Reading an Antibody Interface with Calmodulin-2

The starting design is an antibody Fv that sits across acidic loops and neighboring helices of Calmodulin-2 from commelinids. Every structure and binding effect described here is computed, and none is measured.

Target sequence: MADQLTDEQIAEFKEAFSLFDKDGDGCITTKELGTVMRSLGQNPTEAELQDMINEVDADGNGTIDFPEFLNLMAKKMKDTDSEEELKEAFRVFDKDQNGFISAAELRHVMTNLGEKLTDEEVDEMIREADVDGDGQINYEEFVKVMMAK

Starting design: VH: DVQLQESGPSLVKPSQTLSLTCSVTGDSITRKSYSWIRKFPGNRLEYMGYVKHSGETAYNPSLKSRISITRDTSKNQYYLDLNSVTTEDTATYYCANKPGWYWGQGTLVTVSA VL: DIVLTQSPATLSVTPGNSVSLSCRASQSYGNIIHWYQQKSHESPRLLIKYADDLQSGIPSRFRGRGRGTRFRLSINSVETEDFGMYFCQQQGLDTSTFGGGTKLEIK

Predicted structure:
């Protein structure tokens, strides 16, 4: 996960993390996680923060070092970047801006973005997303289901 | 300020267990994570492992069958046990915080018959 | 398994001259590098954190730089108190790796 971050992202995260490392011991408190993320322009929900804290500190009274922080940020940003990128690509085909595109258009986007799924996996997901069989797919919900995999 | 102090035997016989204590003052081991690091006679440093504030541990894969790090939170101490030692385990052993930014003074442990 | 290669193994220098110590990482991304000094009979002392961030109390003649896989520690106008061992460290999620060290000695 942290291997997906650029050097510039790591440098930005290091500056923010270091600002909250008041004791100079290489870690921040888990209670500071939300504040550090917001200083980086993130807006995590309370549920997202609790999930991130649970991953590294189930008691919620400990600390996070920089590699742990980077790993949490990389996971969060990968999900956000990939989700928004796919939504934007689909949105190009949604001329009415009603949140729907055709199944053919959805497949076209998936093929051109080099997704990790096989053609059969994409076909199954499209079939499930087109519950009424009318050829119109709610692509924002489709992206959410796909990213959960 | 956080201070770390190693204690334990300076001589251990081969095949025995090397056991060391780190006493932590100035902070709580239930809030921060701490590590063991050793320096061999040839000036090579090896990160041995850590214990998190939660009690969760992680170990260097090269040591994972022989190492155990435990703690006693009521004494604010954490411990190193290294089983089945050989002369190649002769080193200066340091306790440190998890990143390795604060170090104890170190204790030389010689493994010899 | 990351390897840090420090070079040179030994560097002889006359006080007043400047030096540059090298640390190269085998991992191509996400390297979090710190630098330490260890003098005889002392514990390691943190000099530089996060590749280029000078630790409080460390003289400004020490400077770290680098990105990616190549990192350097420079000492401008070496003083007699600077002789000793220098280690780089890559801080990982579950483990850390240290370089083999550079011995800085008087010429």
């Amino acid at each position: 996960m942290a291997d997906q971050l650029t050097d510039e992202q790591i440098a930005e995260f290091k500056e923010a993390f270091s600002l909250f490392d008041k004791d100079g011991d290489g870690c921040i408190t888990t209670k500071e996680l939300g504040t550090v993320m917001r200083s980086l322009g993130q807006n995590p929900t309370e549920a997202e923060l609790q999930d991130m804290i649970n991953e590294v500190d189930a008691d919620g009274n400990g600390t996070i070092d920089f590699p742990e922080f980077l790993n949490l940020m990389a996971k969060k940003m990968k999900d956000t970047d990939s989700e928004e990128e796919l939504k934007e690509a689909f949105r190009v085909f949604d001329k009415d801006q009603n949140g729907f595109i055709s199944a053919a258009e959805l497949r076209h986007v998936m093929t051109n973005l080099g997704e990790k799924l096989t053609d059969e996996e994409v076909d199954e997901m499209i079939r499930e997303a087109d519950v009424d069989g009318d050829g119109q797919i709610n692509y924002e919900e489709f992206v959410k289901v796909m990213m959960a995999k | 300020d956080v201070q770390l102090q190693e204690s334990g035997p300076s001589l251990v016989k081969p095949s025995q267990t090397l056991s060391l204590t780190c006493s932590v003052t100035g902070d709580s081991i239930t809030r921060k994570s701490y590590s063991w690091i050793r320096k061999f006679p040839g000036n090579r440093l090896e990160y041995m492992g850590y214990v998190k504030h939660s009690g969760e541990t992680a170990y260097n894969p090269s040591l994972k069958s022989r190492i155990s790090i435990t703690r006693d939170t009521s004494k604010n101490q954490y411990y190193l046990d290294l089983n089945s030692v050989t002369t190649e385990d002769t080193a200066t052993y340091y306790c440190a915080n998890k990143p390795g930014w604060y170090w104890g003074q170190g204790t030389l442990v010689t493994v010899s018959a | 398994d990351i390897v840090l290669t420090q070079s040179p193994a030994t560097l002889s220098v006359t006080p007043g001259n400047s030096v540059s110590l090298s640390c190269r990482a085998s991992q191509s991304y996400g390297n979090i590098i710190h630098w330490y000094q260890q003098k005889s009979h002392e514990s390691p002392r943190l000099l530089i954190k996060y590749a280029d961030d000078l630790q409080s109390g460390i003289p400004s003649r020490f400077r770290g730089r680098g990105r990616g896989t190549r990192f350097r520690l420079s000492i401008n106008s070496v003083e007699t108190e600077d002789f000793g061992m220098y280690f780089c460290q890559q801080q990982g999620l579950d483990t850390s790796t240290f370089g083999g060290g550079t011995k800085l000695e008087i010429k």

Binder residues carry H: for the heavy chain or L: for the light chain, and target residues have no prefix. Numbering is sequential along each chain and follows no antibody scheme.

The heavy chain covers the loops. H:K32 forms salt bridges with D23 and D25, H:K98 with D65 and E68, and H:K52 with E68, while H:W101 lies against G24, D25 and G26. The light chain covers the helices, meeting K14 and a nonpolar patch made of F66, P67 and L70. Each variant is built on and compared with the best design so far, called the incumbent.

What's the likely effect of L:D53→T? This aspartate in CDR-L2 only grazes K14 and S18.

Prediction: Likely a loss in binding, so the starting design stays. The variant has no reliable pose to inspect. Threonine removes a negative charge near K14, and that attraction may matter even without close contact.

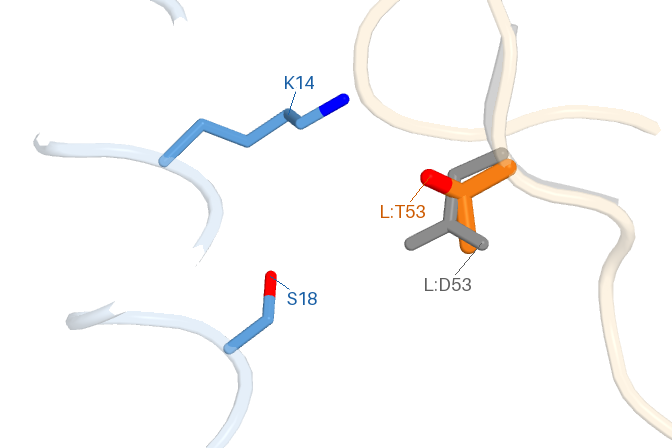
L:D53→T beside K14 and S18, with the old side chain in gray, the new one in orange and target residues in blue. Dashes in these pictures mark polar contacts in a single prediction; the description keeps to bonds found in a majority of the models.

Is the binder expected to bind better with H:S33→R + H:K98→Y? The CDR-H1 serine brushes T63, and the CDR-H3 lysine pairs with D65 and E68.

Prediction: No, far worse, and both mutations are dropped. No dependable pose emerges. Tyrosine cannot replace lysine's salt bridges, and arginine may be too large for the serine's place, but the two effects cannot be separated.

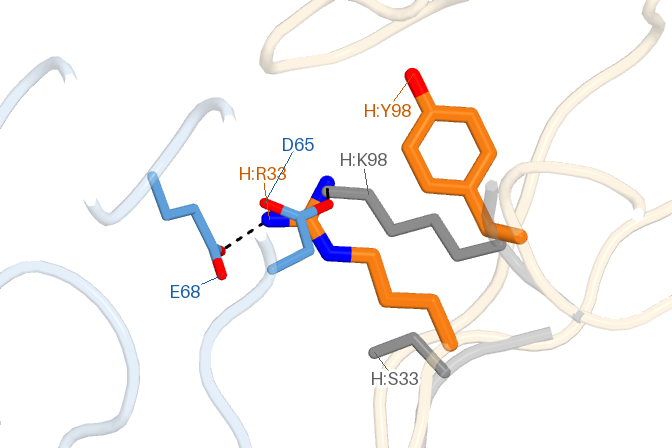
H:S33→R + H:K98→Y, shown with D65 and E68.

Where does H:Y34→W belong: stronger binder, weaker binder, or no change? This CDR-H1 tyrosine has no lasting contact with the target.

Prediction: No real change, and the incumbent stays. Tryptophan makes no steady contact either, so the larger ring seems to be tolerated without adding anything.

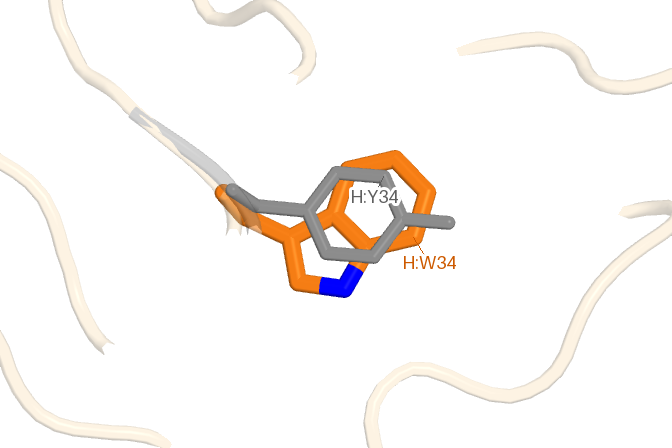
H:Y34→W, with no target residue near enough to draw.

Does the H:W101→F variant gain or lose predicted affinity? The tryptophan in CDR-H3 rests on G24, D25 and G26.

Prediction: It gains affinity and becomes the incumbent. Phenylalanine still covers D25 and G26, though not G24. H:K32 also stops packing against D25, and H:Y102 loses a hydrogen bond to the G24 backbone. These losses do not explain the gain; perhaps the smaller ring fits more comfortably against the loop.

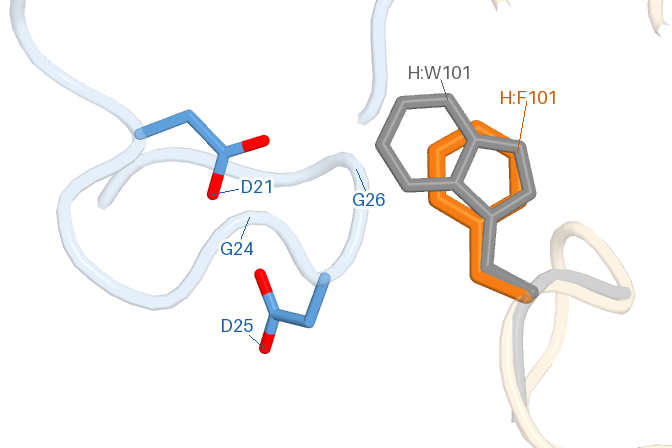
H:W101→F beside D21, G24, D25 and G26.

Does H:P99→M + L:L93→F hurt modelled binding? The CDR-H3 proline sits against G26, and the CDR-L3 leucine against P67 and E68.

Prediction: Yes, it hurts binding, and the pair is set aside. Methionine reaches D65 and P67, while phenylalanine meets E68 and N71. The hydrogen bond from H:H53 to D57 disappears, as does a salt bridge that L:D53 makes with K14 in the incumbent. The added bulk may shift the whole binder, though either mutation could be responsible.

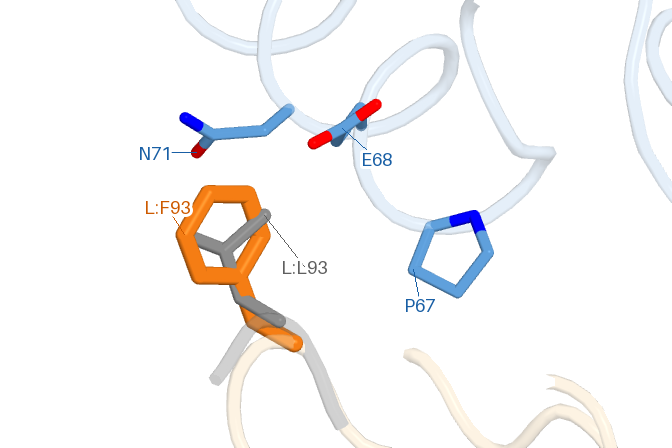
L:L93→F beside P67, E68 and N71.

What's the likely effect of H:P99→S alone? This replaces the same proline that lies on G26.

Prediction: Likely a gain in binding, and the serine is carried forward. It only skims D25, G26 and D65. Elsewhere, H:H53 gains a hydrogen bond to D59 and H:K98 loses its salt bridge to E68. That trade gives no clear explanation, but releasing proline's backbone constraint may help the loop settle.

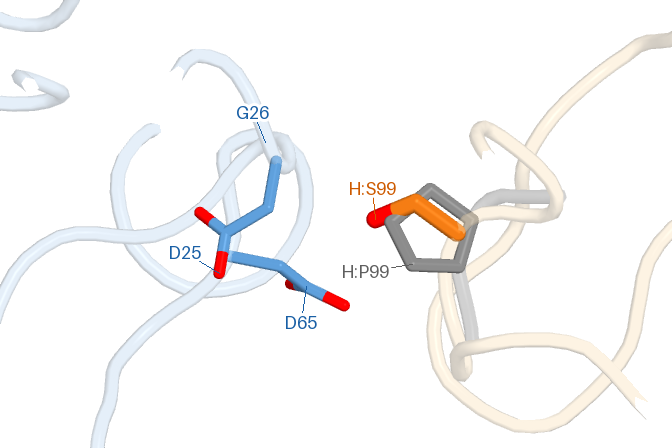
H:P99→S near D25, G26 and D65.

Should the binder hold the target better with H:Y102→H + L:Q91→Y? The CDR-H3 tyrosine leans on D25, and the CDR-L3 glutamine on P67.

Prediction: No, far worse, so the incumbent stands. Histidine keeps the D25 contact, and the new tyrosine lies against D65 and P67, hydrogen bonding to D65. H:R31 and H:S99 gain hydrogen bonds, but H:H53 loses its bond to D59, L:D53 no longer packs against K14, and H:D27 approaches the like-charged D25. Repulsion or crowding may outweigh the new bonds, and neither mutation can be singled out.

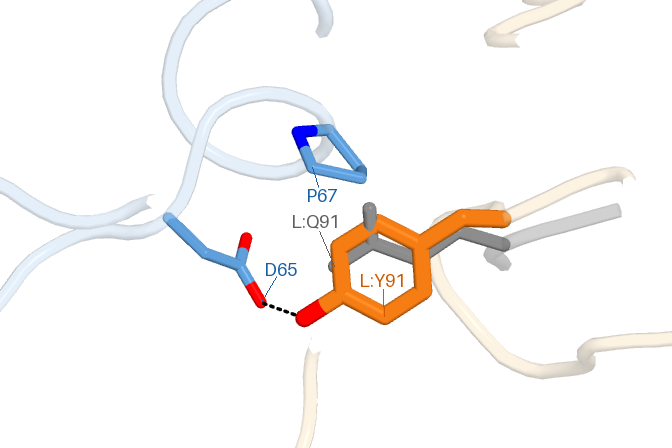
L:Q91→Y beside D65 and P67.

Which bin takes L:Y50→T: stronger, weaker, or unchanged? This CDR-L2 tyrosine lies against K14 and F66.

Prediction: A much weaker binder, and tyrosine stays. The variant cannot be placed on the target with confidence. A short, branched threonine probably cannot span the lysine's hydrocarbon chain and the phenylalanine ring as tyrosine does.

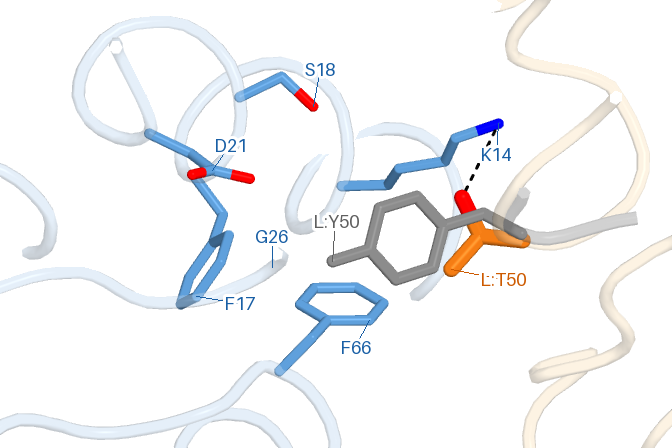
L:Y50→T among K14, F17, S18, D21, G26 and F66.

Is affinity expected to rise or fall with H:F101→N? The incumbent's phenylalanine covers D25 and G26.

Prediction: It falls sharply, and phenylalanine is retained. There is no trustworthy pose for this variant. Since both tryptophan and phenylalanine lie on this loop, the likely need is a broad, flat face against the backbone that glycine leaves exposed, which a small polar amide supplies poorly.

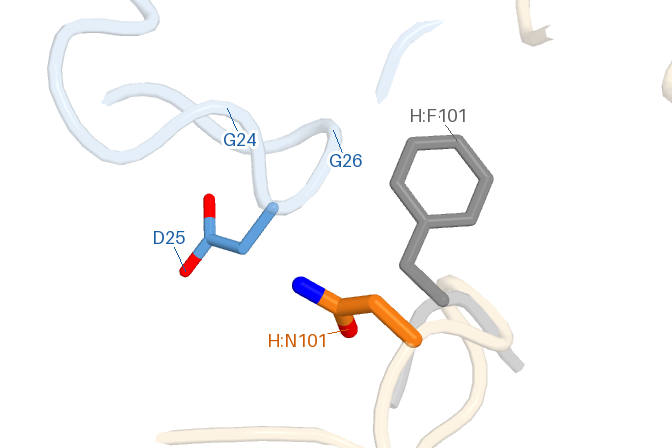
H:F101→N beside G24, D25 and G26.

Does H:G100→A + L:Q55→N hurt computed binding? Neither the CDR-H3 glycine nor the CDR-L2 glutamine touches the target consistently.

Prediction: No, it helps, and both mutations join the incumbent. The new residues make no steady contact either, so the interface offers no explanation. Alanine might restrain its loop in a useful shape, but the benefit could equally come from the asparagine.

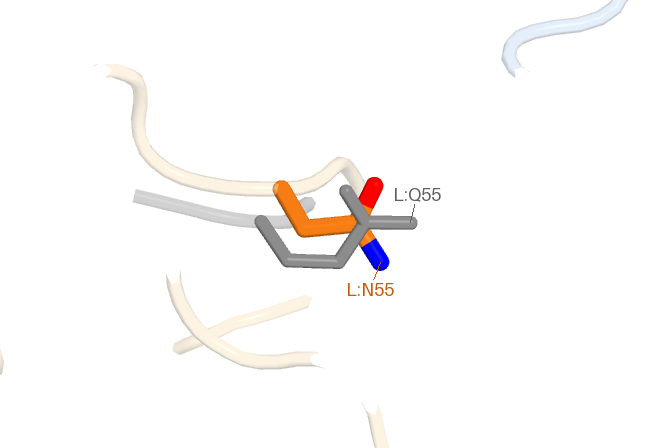
L:Q55→N, with no target residue close enough to appear.

What's the likely effect of L:Y29→H? This CDR-L1 tyrosine rests on D3, near the target's amino terminus.

Prediction: Likely no real change, so tyrosine remains. Histidine finds no regular partner, which suggests that the D3 contact at the edge of the interface contributes little.

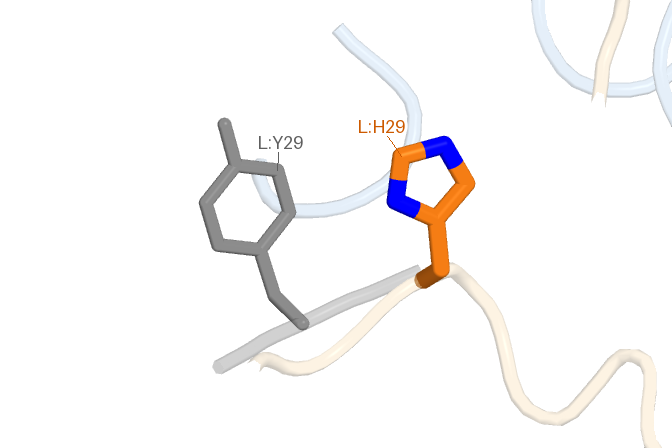
L:Y29→H, with the old binder laid onto the new pose and no target residue near enough to draw.

Is binding predicted to improve with L:Y50→W? Again the tyrosine being replaced touches K14 and F66.

Prediction: No, it worsens, and the incumbent holds. Tryptophan keeps both contacts and adds F17 and S18, so touching more of the target is not sufficient. Taken with the threonine result, this suggests a site suited to a ring of tyrosine's size, or one that benefits from the placement of its hydroxyl.

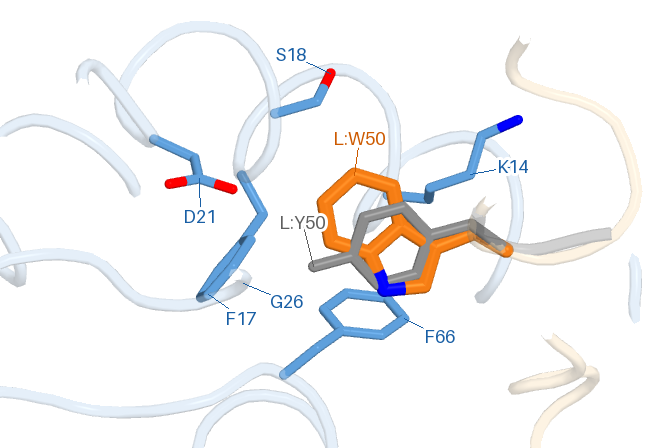
L:Y50→W among K14, F17, S18, D21, G26 and F66.

How would you sort H:R31→N + L:G30→L: stronger binder, weaker binder, or no change? The CDR-H1 arginine makes only glancing contact with N61, G62 and T63, as does the CDR-L1 glycine with I10.

Prediction: Stronger binder, and the new incumbent. Asparagine settles against N61 and leucine against L70. L:Y29 gains a hydrogen bond to the backbone of the target's L5, and the framework residue L:R67 forms a salt bridge with D7. Leucine plausibly extends coverage of the nonpolar patch while asparagine fits the loop more closely, but the credit belongs to the pair.

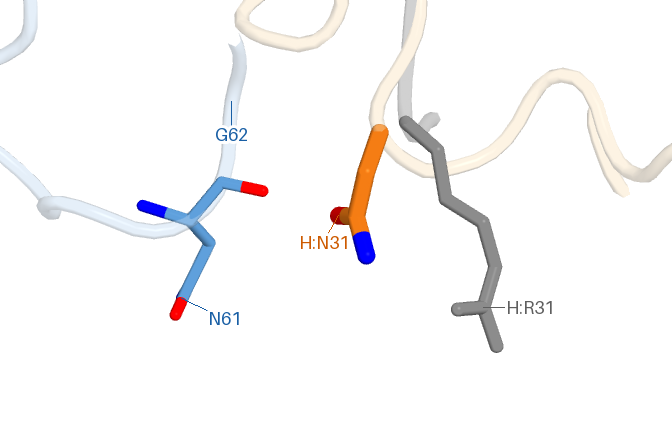
H:R31→N beside N61 and G62.

Does the L:Q91→L variant gain or lose modelled affinity? The glutamine sits against P67.

Prediction: It loses a great deal of affinity and is discarded. Leucine also touches P67, so the contacts do not account for the drop. Glutamine's polar amide may suit a spot near D65, or support the binder's own loops. Either would fit the earlier loss with tyrosine here, although that variant carries a second mutation.

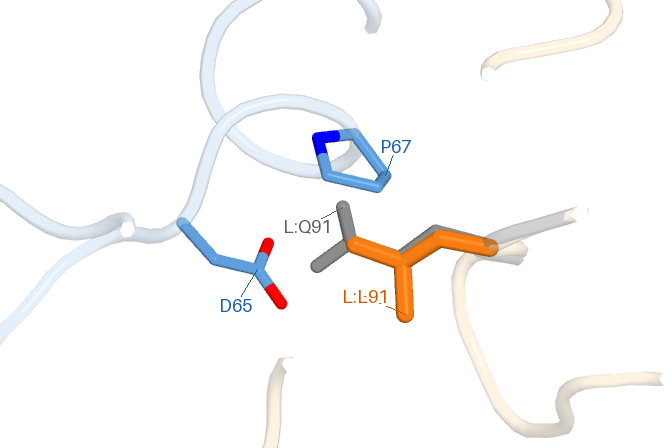
L:Q91→L beside D65 and P67.

Is H:N31→R + L:I32→L expected to hurt binding? The asparagine touches N61, and the CDR-L1 isoleucine spans F66, P67 and L70.

Prediction: Yes, it hurts, and neither mutation is kept. The restored arginine again only brushes its loop, and leucine holds F66 and P67 but misses L70. L:Y29 loses its contacts with Q4 and L5, although H:H53 picks up packing with D57 and L:L30 with A2. Isoleucine's branching may fit the patch better, but the reversion could also explain the loss.

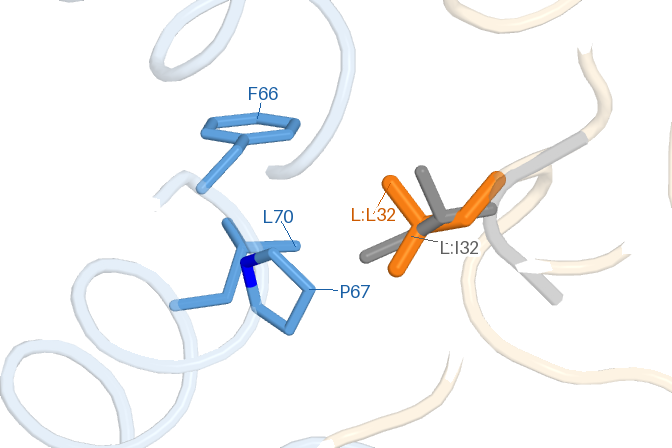
L:I32→L against F66, P67 and L70.

What's the likely effect of H:S99→E + H:Y102→R? In CDR-H3, the serine lightly touches D25 and G26, and the tyrosine rests on D25.

Prediction: Likely no real change, and the incumbent continues. Arginine forms a salt bridge with D25, but H:K32 loses its own. Glutamate packs against G26, C27 and D65, bringing its negative charge close to that of D65. One bridge seems simply to replace another, while repulsion may cancel the extra packing.

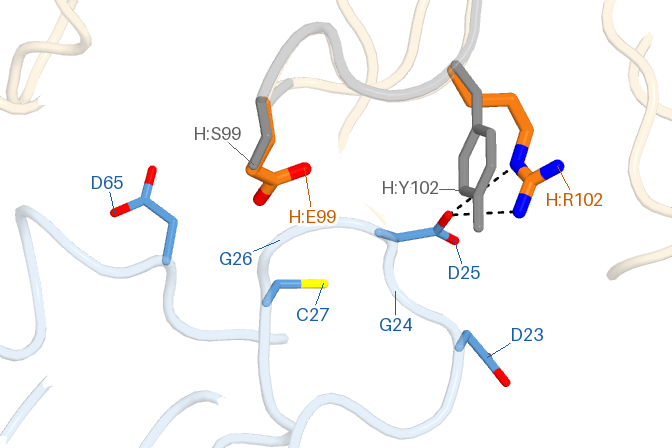
H:S99→E + H:Y102→R near D23, G24, D25, G26, C27 and D65.

Is the binder predicted to bind better with H:K52→R + H:H53→R? In CDR-H2, the lysine pairs with E68, while the histidine hydrogen bonds to D57 and D59 and lies against D59, N61 and G62.

Prediction: No, far worse, and the incumbent is unchanged. H:R52 keeps the E68 bridge and bonds to the V56 backbone. H:R53 stays against N61 and G62 and bonds to the N61 backbone, but both aspartate bonds are gone. H:N31 also loses its packing with N61, and new light-chain contacts with F17 and S18 do not compensate. This loop probably rewards compact hydrogen-bonding geometry over added charge, though neither arginine is tested alone.

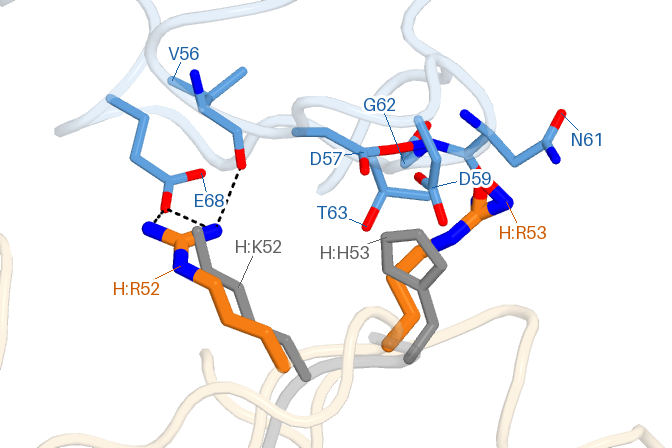
H:K52→R + H:H53→R among V56, D57, D59, N61, G62, T63 and E68.

The best design overall carries H:R31→N + H:P99→S + H:G100→A + H:W101→F + L:G30→L + L:Q55→N. It is predicted to bind far better than the starting design, and its interface is modelled with confidence.

Final design: VH: DVQLQESGPSLVKPSQTLSLTCSVTGDSITNKSYSWIRKFPGNRLEYMGYVKHSGETAYNPSLKSRISITRDTSKNQYYLDLNSVTTEDTATYYCANKSAFYWGQGTLVTVSA VL: DIVLTQSPATLSVTPGNSVSLSCRASQSYLNIIHWYQQKSHESPRLLIKYADDLNSGIPSRFRGRGRGTRFRLSINSVETEDFGMYFCQQQGLDTSTFGGGTKLEIK

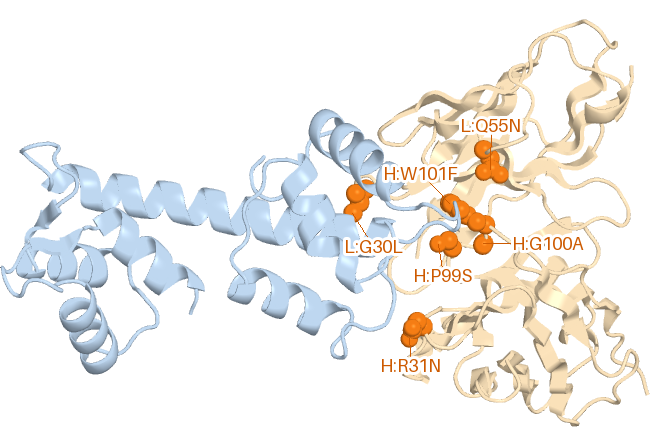
The whole final complex, with the target in pale blue, the binder in pale orange and the side chains that differ from the start as orange spheres.

So what does this target want from a binder? Along the acidic loops and adjoining E68, the predictions favor well-placed positive charges and hydrogen-bond donors: H:K32 at D25, H:K98 at D65, H:K52 at E68, H:H53 at D57 and D59, and H:N97 at the D25 backbone. They favor an aromatic ring at H:101, phenylalanine over tryptophan, and serine over proline at H:99.

On the helices, the predictions favor tyrosine at L:50 against K14 and F66, aspartates at L:52 and L:53 beside K14, and glutamine at L:91 on P67. The aliphatic side chains of L:L30, L:I32 and L:L93 cover the nonpolar patch. Asparagine at H:31 with leucine at L:30, and alanine at H:100 with asparagine at L:55, are supported only as pairs.

The predictions argue against removing the rings at H:101 and L:50, enlarging either to tryptophan, neutralizing L:D53 or putting leucine at L:91. With less certainty, because the mutations come in pairs, they also disfavor giving up H:K98 or filling CDR-H2 with arginines. Across this surface, a side chain of suitable size and polarity tends to do more for predicted binding than one that simply adds contacts or charge.